# Substitutions in a minibinder against a GCN5-related N-acetyltransferase

The site on this GCN5-related N-acetyltransferase from Hyphomicrobiales mixes aromatic and aliphatic side chains with charges of both signs, across helices and their adjoining loops. A binder has to cover the nonpolar surface while compensating any polar groups that it takes away from water.

Target sequence: MWTGKGDQSVKTADGFSISDLRARPGFVGDVADRVWNAWWRSKGVPLEYITGRVQENLVSTGIPLAIVAHHGDRFLGTASLITSDMDERPQYSPWVAAVWVEPECRGEGVGSALVAAAAQAAIGQGIEIVYLCASPANSPFYERMGWRRVETGVGNLNIFSLPSTNGSAGR

Starting minibinder, 83 residues: GAEEFMREILKLQREIMDIFMNSKSEEERKEKLRELLKKLEEFEKEFKEYAGKLTPEELASLKVKLIAYFVKFDIKFVRKQAQ

Predicted starting complex, target first:
């Protein structure tokens, strides 16, 4: 007998899990290191400061939050949900931000799973619309996921939104 | 109230980031961090006075706990970096 029996989650069937950093605080160092190297090291911001900002996610019960993709104790990637990612646009909130996937894990759906999980965490809190910003090079990735472009060329980035689907034609 | 303290500590955290990104020398960075440390210490003093008037239930709120956590880390970090 075939059945659609118990799916633990799409992530465990594909050999990775997505967890809230609060449930897996052992990943703080990995998240901080990757975020620092990707966006802040070249700007002179110390790793210690970025580590402290990542640790803020452990105290919050809503936003900010960070999630990790992992395989047991092996770190695969991270994404965050934050109040503001772009000072020029304070009217947009909250944002999926700091999306990072280990280079050896790219092309395997980890990034899209992280973005979707962060957006679902916002929806689970009653958020009606979530934002992100992306480079022109990364914009097609988010468009293929169904994010809608709302602005182009803000500080060399594009802004996308994903509205809650509770008002869509869920037929 | 707590909302105003939250807005102010987030602004101060942005100032920390700006100092690292925009200072032209280590000397300039340390001077700006010493000035910012005074702001953080004044913020902490004002926040402690505010928190001292709160009930145990109000002190246990997430926002108050976050502010306390943020300012404690930021003072420790900035003091270290300003030396």
């Amino acid at each position: 007998m075939w059945t659609g029996k118990g799916d633990q989650s799409v992530k465990t069937a594909d050999g990775f899990s997505i967890s809230d950093l609060r449930a897996r605080p052992g990943f703080v160092g990995d998240v901080a290191d990757r975020v620092w190297n990707a966006w802040w090291r070249s700007k002179g911001v110390p790793l210690e400061y970025i580590t402290g900002r990542v640790q803020e996610n452990l105290v919050s019960t809503g936003i900010p939050l960070a999630i990790v993709a992992h395989h047991g104790d092996r770190f695969l990637g991270t994404a965050s949900l934050i109040t503001s990612d772009m000072d020029e646009r304070p009217q947009y909130s909250p944002w999926v931000a700091a999306v990072w996937v280990e280079p050896e894990c790219r092309g395997e759906g980890v990034g899209s799973a992280l973005v979707a999980a962060a957006a679902q965490a916002a929806i689970g809190q009653g958020i009606e619309i979530v934002y992100l910003c992306a480079s022109p090079a990364n914009s097609p990735f988010y468009e293929r996921m169904g994010w809608r472009r709302v602005e182009t060329g803000v500080g060399n980035l594009n802004i996308f939104s994903l509205p809650s689907t509770n008002g869509s034609a869920g037929r | 109230g707590a909302e105003e303290f939250m807005r102010e500590i987030l602004k101060l955290q942005r100032e920390i980031m700006d100092i690292f990104m925009n200072s032209k020398s280590e000397e300039e960075r340390k001077e700006k961090l010493r000035e910012l440390l005074k702001k953080l210490e004044e913020f902490e003093k004002e926040f402690k006075e505010y928190a001292g008037k709160l009930t145990p239930e109000e002190l246990a709120s997430l926002k108050v706990k976050l502010i306390a956590y943020f300012v404690k880390f930021d003072i420790k970090f900035v003091r270290k970096q300003a030396q």

All structures and binding changes described here come from computation, and none is measured in the lab.

The binder meets the site with helices 1 and 4, which lie against the target's Trp40 to Thr61 stretch, with an outlying contact to target Asp87. Each design is compared with the baseline, meaning the best sequence so far.

## 1. Y69K

The sequence containing Y69K is predicted to bind the target more loosely. In the baseline, binder Tyr69 on helix 4 rests against target Glu56. Lysine could in principle pair with that carboxylate, but the variant has no reliable modelled position on the target. The broad ring may provide a fit that a flexible charged chain cannot replace. Tyr69 stays.

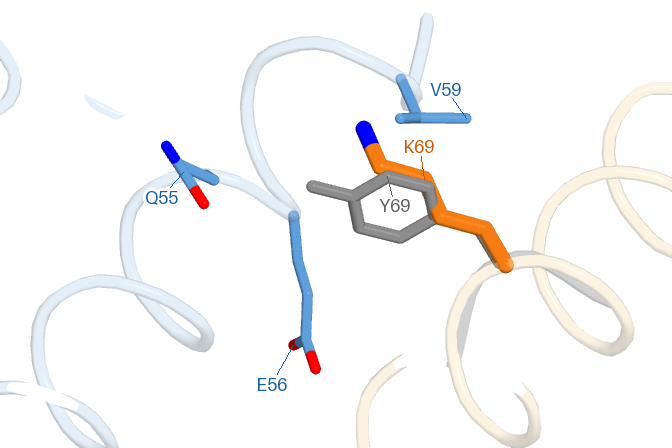
Y69K laid onto the baseline pose, with the old side chain in gray, the new one in orange and target Gln55, Glu56 and Val59 in blue. Each close-up shows one of several predicted models, with close polar atoms joined by dashes; the text goes by what most predictions agree on, which may be fewer bonds.

## 2. I16K

What I16K does to predicted binding is weaken it. Binder Ile16, on helix 1, lies against the ring of target Tyr49. Lysine replaces a compact, branched hydrocarbon with a long chain ending in a charge, which plausibly makes a poorer cover for the ring. Its own contacts are too uncertain to describe, and the baseline is unchanged.

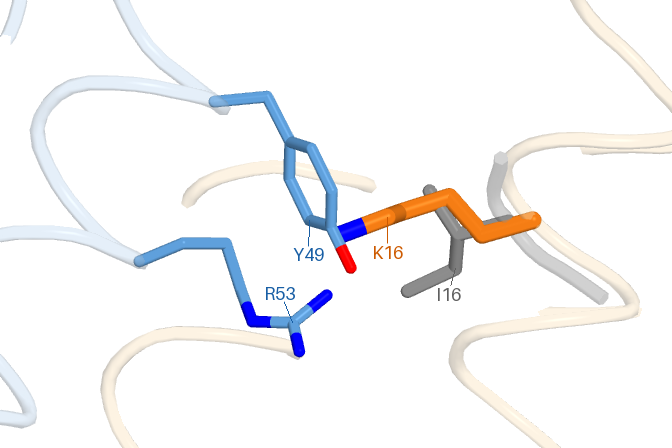
I16K laid onto the baseline pose, beside target Tyr49 and Arg53.

## 3. I16L

I16L probably impairs binding, and the predicted loss is large. Leucine has the same size and nonpolar character as the isoleucine touching target Tyr49, yet no dependable complex emerges. Since the two differ in where the chain branches, the result suggests that binder position 16 is sensitive to shape as well as hydrophobicity. Ile16 stays.

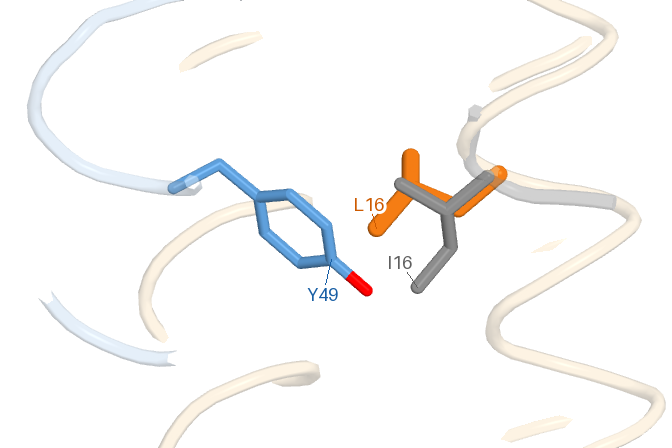
I16L beside target Tyr49.

## 4. Q13D

The sequence containing Q13D is predicted to bind about as tightly as the baseline. On helix 1, binder Gln13 touches target Arg53, hydrogen bonds to Glu56 and has a backbone hydrogen bond with Tyr49. Aspartate keeps the backbone bond, gives up the other contacts and puts a negative charge near Glu56. These changes look unfavorable, so the contacts do not explain the even result. The substitution is not carried forward.

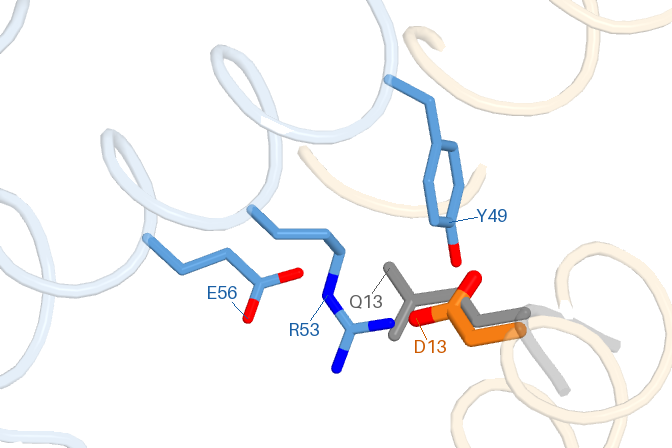
Q13D with target Tyr49, Arg53 and Glu56.

## 5. R14H

The computed effect of R14H is to weaken binding. Binder Arg14 reaches from helix 1 to lie against target Asp87 and form a salt bridge with it. Histidine is shorter and mostly uncharged at neutral pH, so loss of that pairing is a reasonable explanation, although the variant cannot be placed with confidence. Arg14 stays.

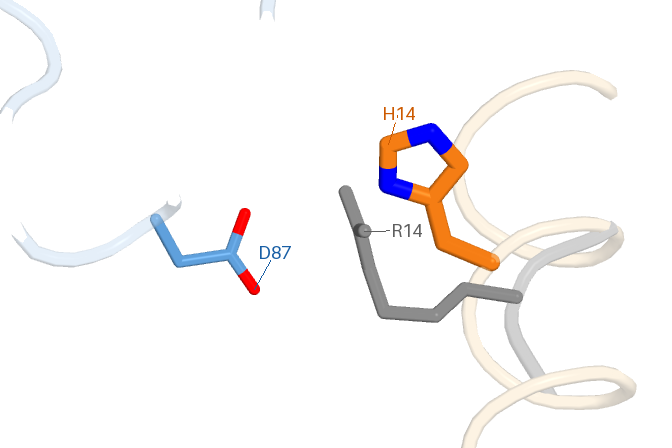
R14H beside target Asp87.

## 6. F73H

F73H probably impairs binding severely, according to the prediction. Binder Phe73, on helix 4, covers target Tyr49 and Gly52. Because glycine has no side chain, a flat ring can come close to the target helix there. Histidine is also flat, but it is smaller and more polar, and may suit this patch poorly. Its placement is unresolved, and the baseline stands.

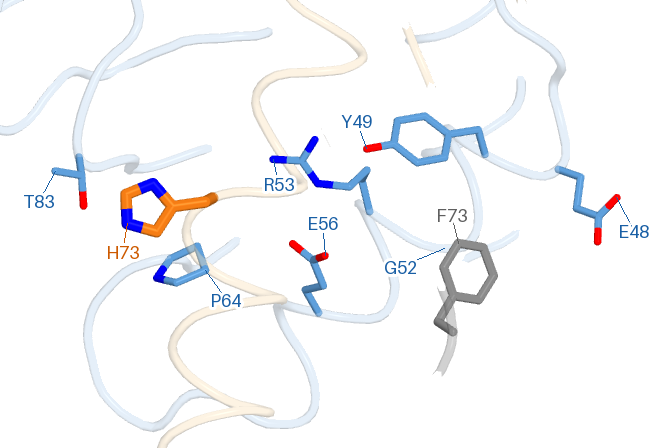
F73H laid onto the baseline pose, among target residues including Tyr49, Gly52, Arg53 and Glu56.

## 7. F77W

The sequence containing F77W is predicted to bind much more loosely. Binder Phe77, one turn further along helix 4, fits against target Pro46, Glu48 and Tyr49. Tryptophan preserves aromatic character, but its fused rings may be too bulky for that space. There is no trustworthy arrangement of the variant against which to check this idea. Phe77 stays.

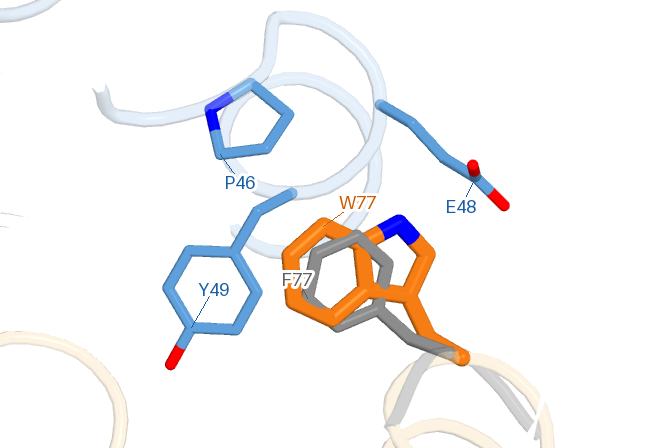
F77W laid onto the baseline pose, with target Pro46, Glu48 and Tyr49.

## 8. F73N

What F73N does to modelled binding is weaken it greatly. A small polar amide replaces the binder ring that covers target Tyr49 and Gly52, and the complex becomes uncertain. Taken with F73H, this suggests that the position needs a broad nonpolar face, for which hydrogen bonding capacity is a poor exchange. Phe73 stays.

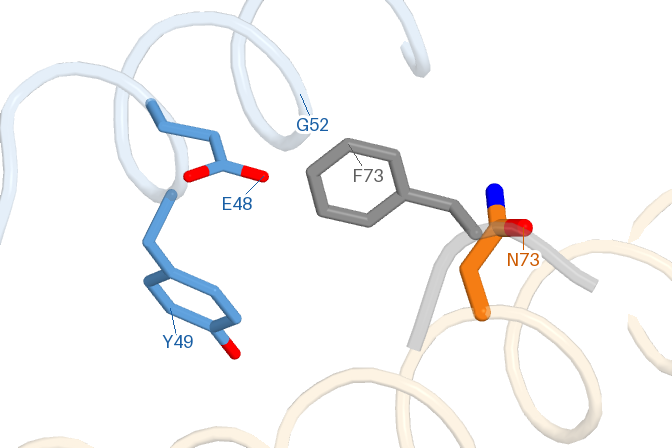
F73N with target Glu48, Tyr49 and Gly52.

## 9. F77Y

F77Y probably impairs binding, by a wide computed margin. The only addition is a hydroxyl on the binder ring that meets target Pro46, Glu48 and Tyr49, but the variant finds no convincing placement. Tyrosine and tryptophan both enlarge this side chain and add a polar group, so either crowding or poorly satisfied polarity could account for the losses. The baseline keeps Phe77.

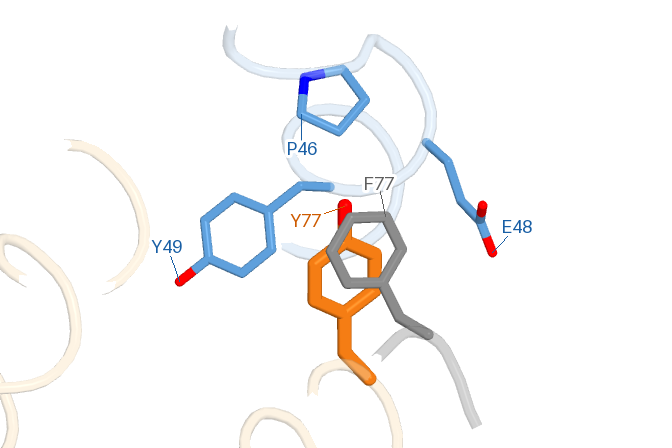
F77Y with target Pro46, Glu48 and Tyr49.

## 10. F70K

The sequence containing F70K is predicted to bind the target much more tightly. Binder Phe70, on helix 4, sets a nonpolar ring against target Glu56. Lysine maintains contact with that residue and adds a salt bridge, although it also comes near the positive charge of target Arg53. Elsewhere, binder Leu66 gains contact with Glu56, and binder Met21 loses contact with target Trp40.

The likely benefit is that the carboxylate now has a polar partner at position 70, which appears to outweigh any repulsion from Arg53. F70K is carried forward as the new baseline.

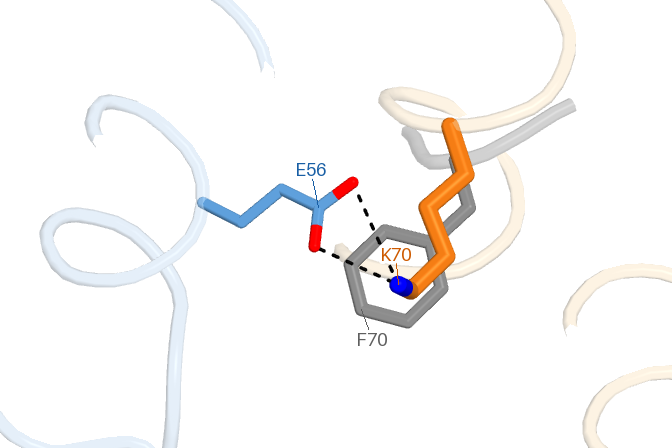
F70K beside target Glu56.

## 11. Q13E

What Q13E does to predicted binding is leave it about as it is. Binder Gln13 touches target Arg53 and hydrogen bonds to Glu56. Glutamate instead forms a salt bridge with Arg53 and a backbone hydrogen bond with target Tyr49, while bringing its charge close to Glu56. Attraction and repulsion may cancel, but the similar result for Q13D suggests that this position is simply tolerant of these polar side chains. Gln13 stays.

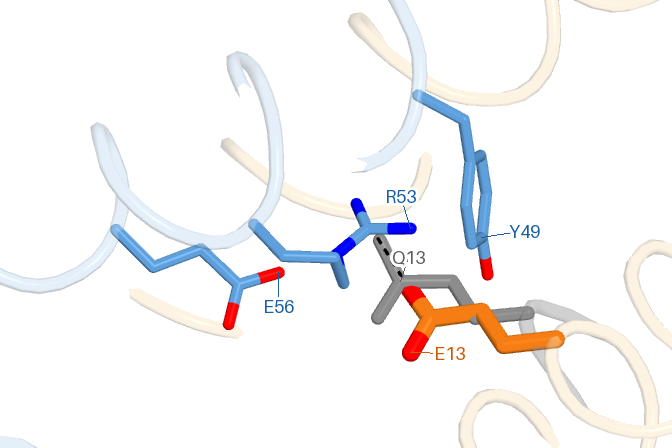
Q13E with target Tyr49, Arg53 and Glu56.

## 12. I16F

I16F probably impairs binding, with a large predicted drop. An aromatic ring might seem a natural partner for target Tyr49, but exchanging binder Ile16 for one leaves no well-defined complex. Phenylalanine may need more room than the isoleucine contact allows, in keeping with the shape sensitivity suggested by I16L. The F70K baseline stands.

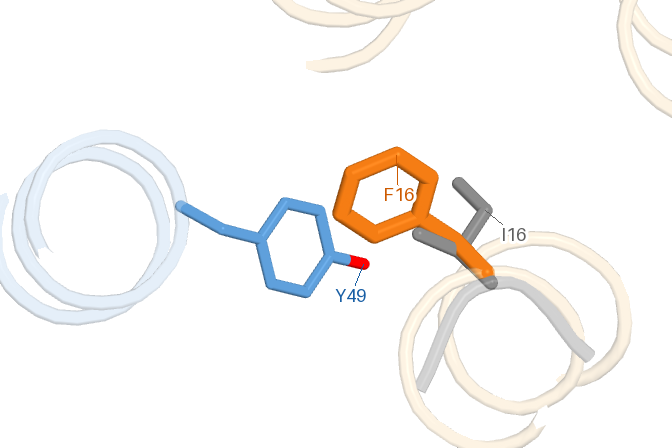
I16F laid onto the baseline pose, beside target Tyr49.

## 13. I16V

The sequence containing I16V is expected to bind far more loosely. Valine keeps the branching of binder Ile16 but is one carbon smaller, and may fall short of target Tyr49, though its contacts cannot be assigned reliably. With smaller, larger, charged and differently branched replacements all disfavored, a close fit specific to isoleucine is the simplest inference. Ile16 stays.

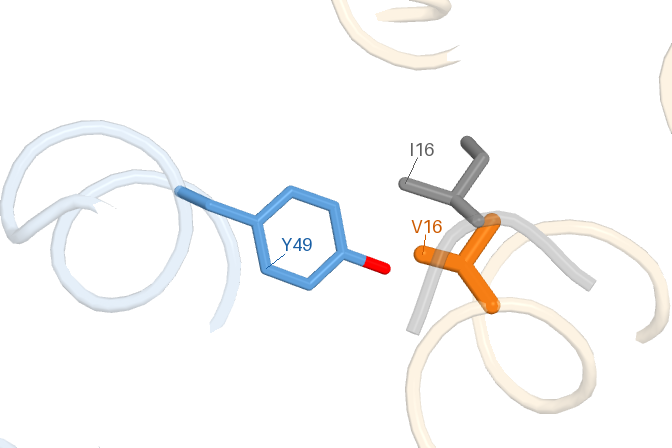
I16V beside target Tyr49.

## 14. K70W

K70W probably makes little difference to binding, as modelled. Binder Trp70 still lies against target Glu56, with a hydrogen bond replacing the salt bridge, and it brings no positive charge near target Arg53. Binder Tyr69 gains contact with target Gln55, while binder Gln13 loses its contacts with Arg53 and Glu56, and binder Leu66 parts from Glu56.

A positive charge therefore seems unnecessary at position 70. Lysine and tryptophan can both donate a hydrogen bond to the carboxylate, whereas phenylalanine cannot, and this shared ability may be what matters. With no clear gain, the baseline keeps Lys70.

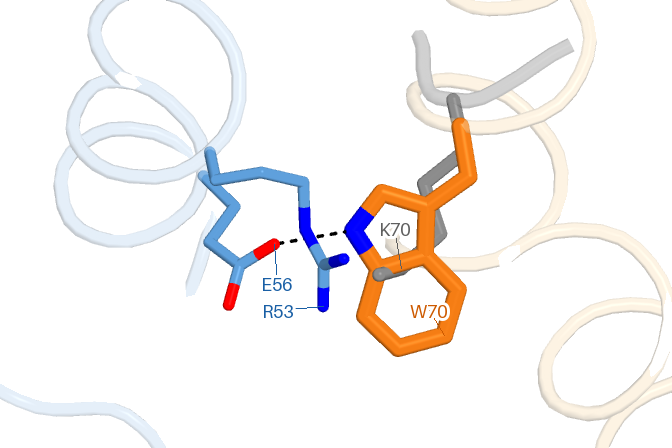
K70W with target Arg53 and Glu56.

## 15. M21A

The computed effect of M21A is to leave binding roughly unchanged. In the baseline, binder Met21 on helix 1 leans on target Lys43. Alanine only grazes that residue, while neighboring binder Phe20 picks up contact with target Gly44. Removing most of the side chain at so little cost suggests that Met21 is peripheral to this interface. The substitution is not carried forward.

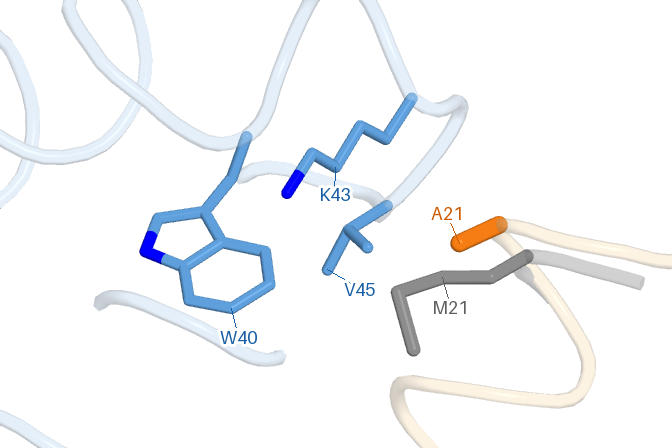
M21A with target Trp40, Lys43 and Val45.

## 16. L62N

The sequence containing L62N is predicted to bind the target more tightly. Binder Leu62, on helix 4, touches Thr61 in a target loop. Asparagine instead hydrogen bonds to target Ser60 and to the backbone of Thr61 and Ile63. Binder Leu66 also trades its contact with target Glu56 for contacts with Ser60 and Pro64.

Loops often leave backbone groups available for hydrogen bonding, and an amide can serve as both donor and acceptor. That match plausibly explains the gain, perhaps helped by the new contacts of Leu66. L62N joins the baseline.

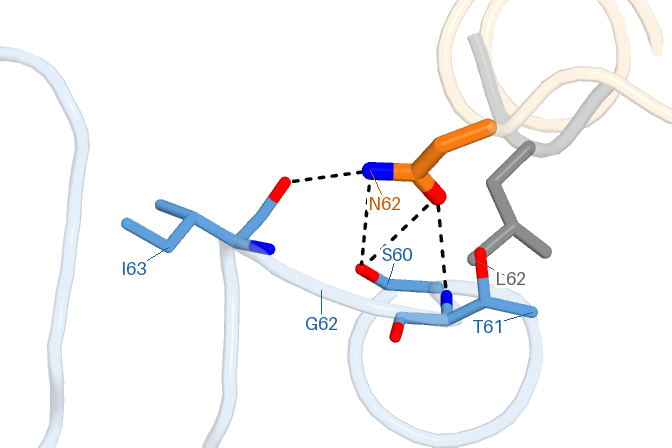
L62N with the old binder laid onto the new pose, beside target Ser60, Thr61, Gly62 and Ile63.

## What this target wants from a binder

The best design overall carries F70K and L62N. Its interface is modelled with confidence, and its predicted binding is far better than that of the starting sequence.

Final sequence: GAEEFMREILKLQREIMDIFMNSKSEEERKEKLRELLKKLEEFEKEFKEYAGKLTPEELASNKVKLIAYKVKFDIKFVRKQAQ

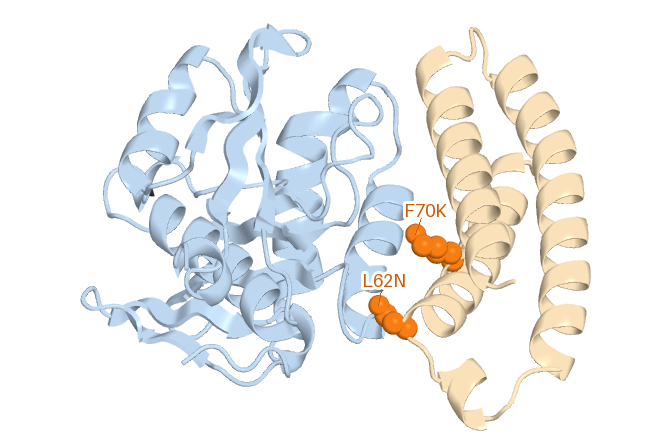
The whole final complex, with the target in pale blue, the binder in pale orange and the side chains changed by F70K and L62N as orange spheres.

The predictions favor a closely fitted nonpolar surface around target Tyr49. This calls for isoleucine at binder position 16, phenylalanine at 73 over target Gly52, and phenylalanine at 77 beside target Pro46. Binder Met17, Phe20 and Asp74 also contact this region in the final model, and Lys80 pairs with target Glu48, but their importance is untested.

Further along the site, the predictions favor partners for the target's polar groups: a hydrogen bond donor at binder position 70 for target Glu56, with lysine and tryptophan about equal, and asparagine at 62 for the Ser60 to Ile63 loop. Tyrosine is preferred to lysine at 69, where in the final model it lies against target Glu56 and Val59 and hydrogen bonds to Gln55 and the Gly52 backbone. Arginine is preferred to histidine at 14 in the starting design, although its salt bridge to target Asp87 is not among the final contacts. Binder position 13 tolerates either acidic residue, and 21 tolerates alanine.

The predictions argue against reshaping binder Ile16, putting smaller polar residues at 73, enlarging Phe77, or leaving a purely nonpolar ring at 70 against target Glu56. Around target Tyr49, even substitutions as conservative as I16L, I16V and F77Y carry a large predicted cost.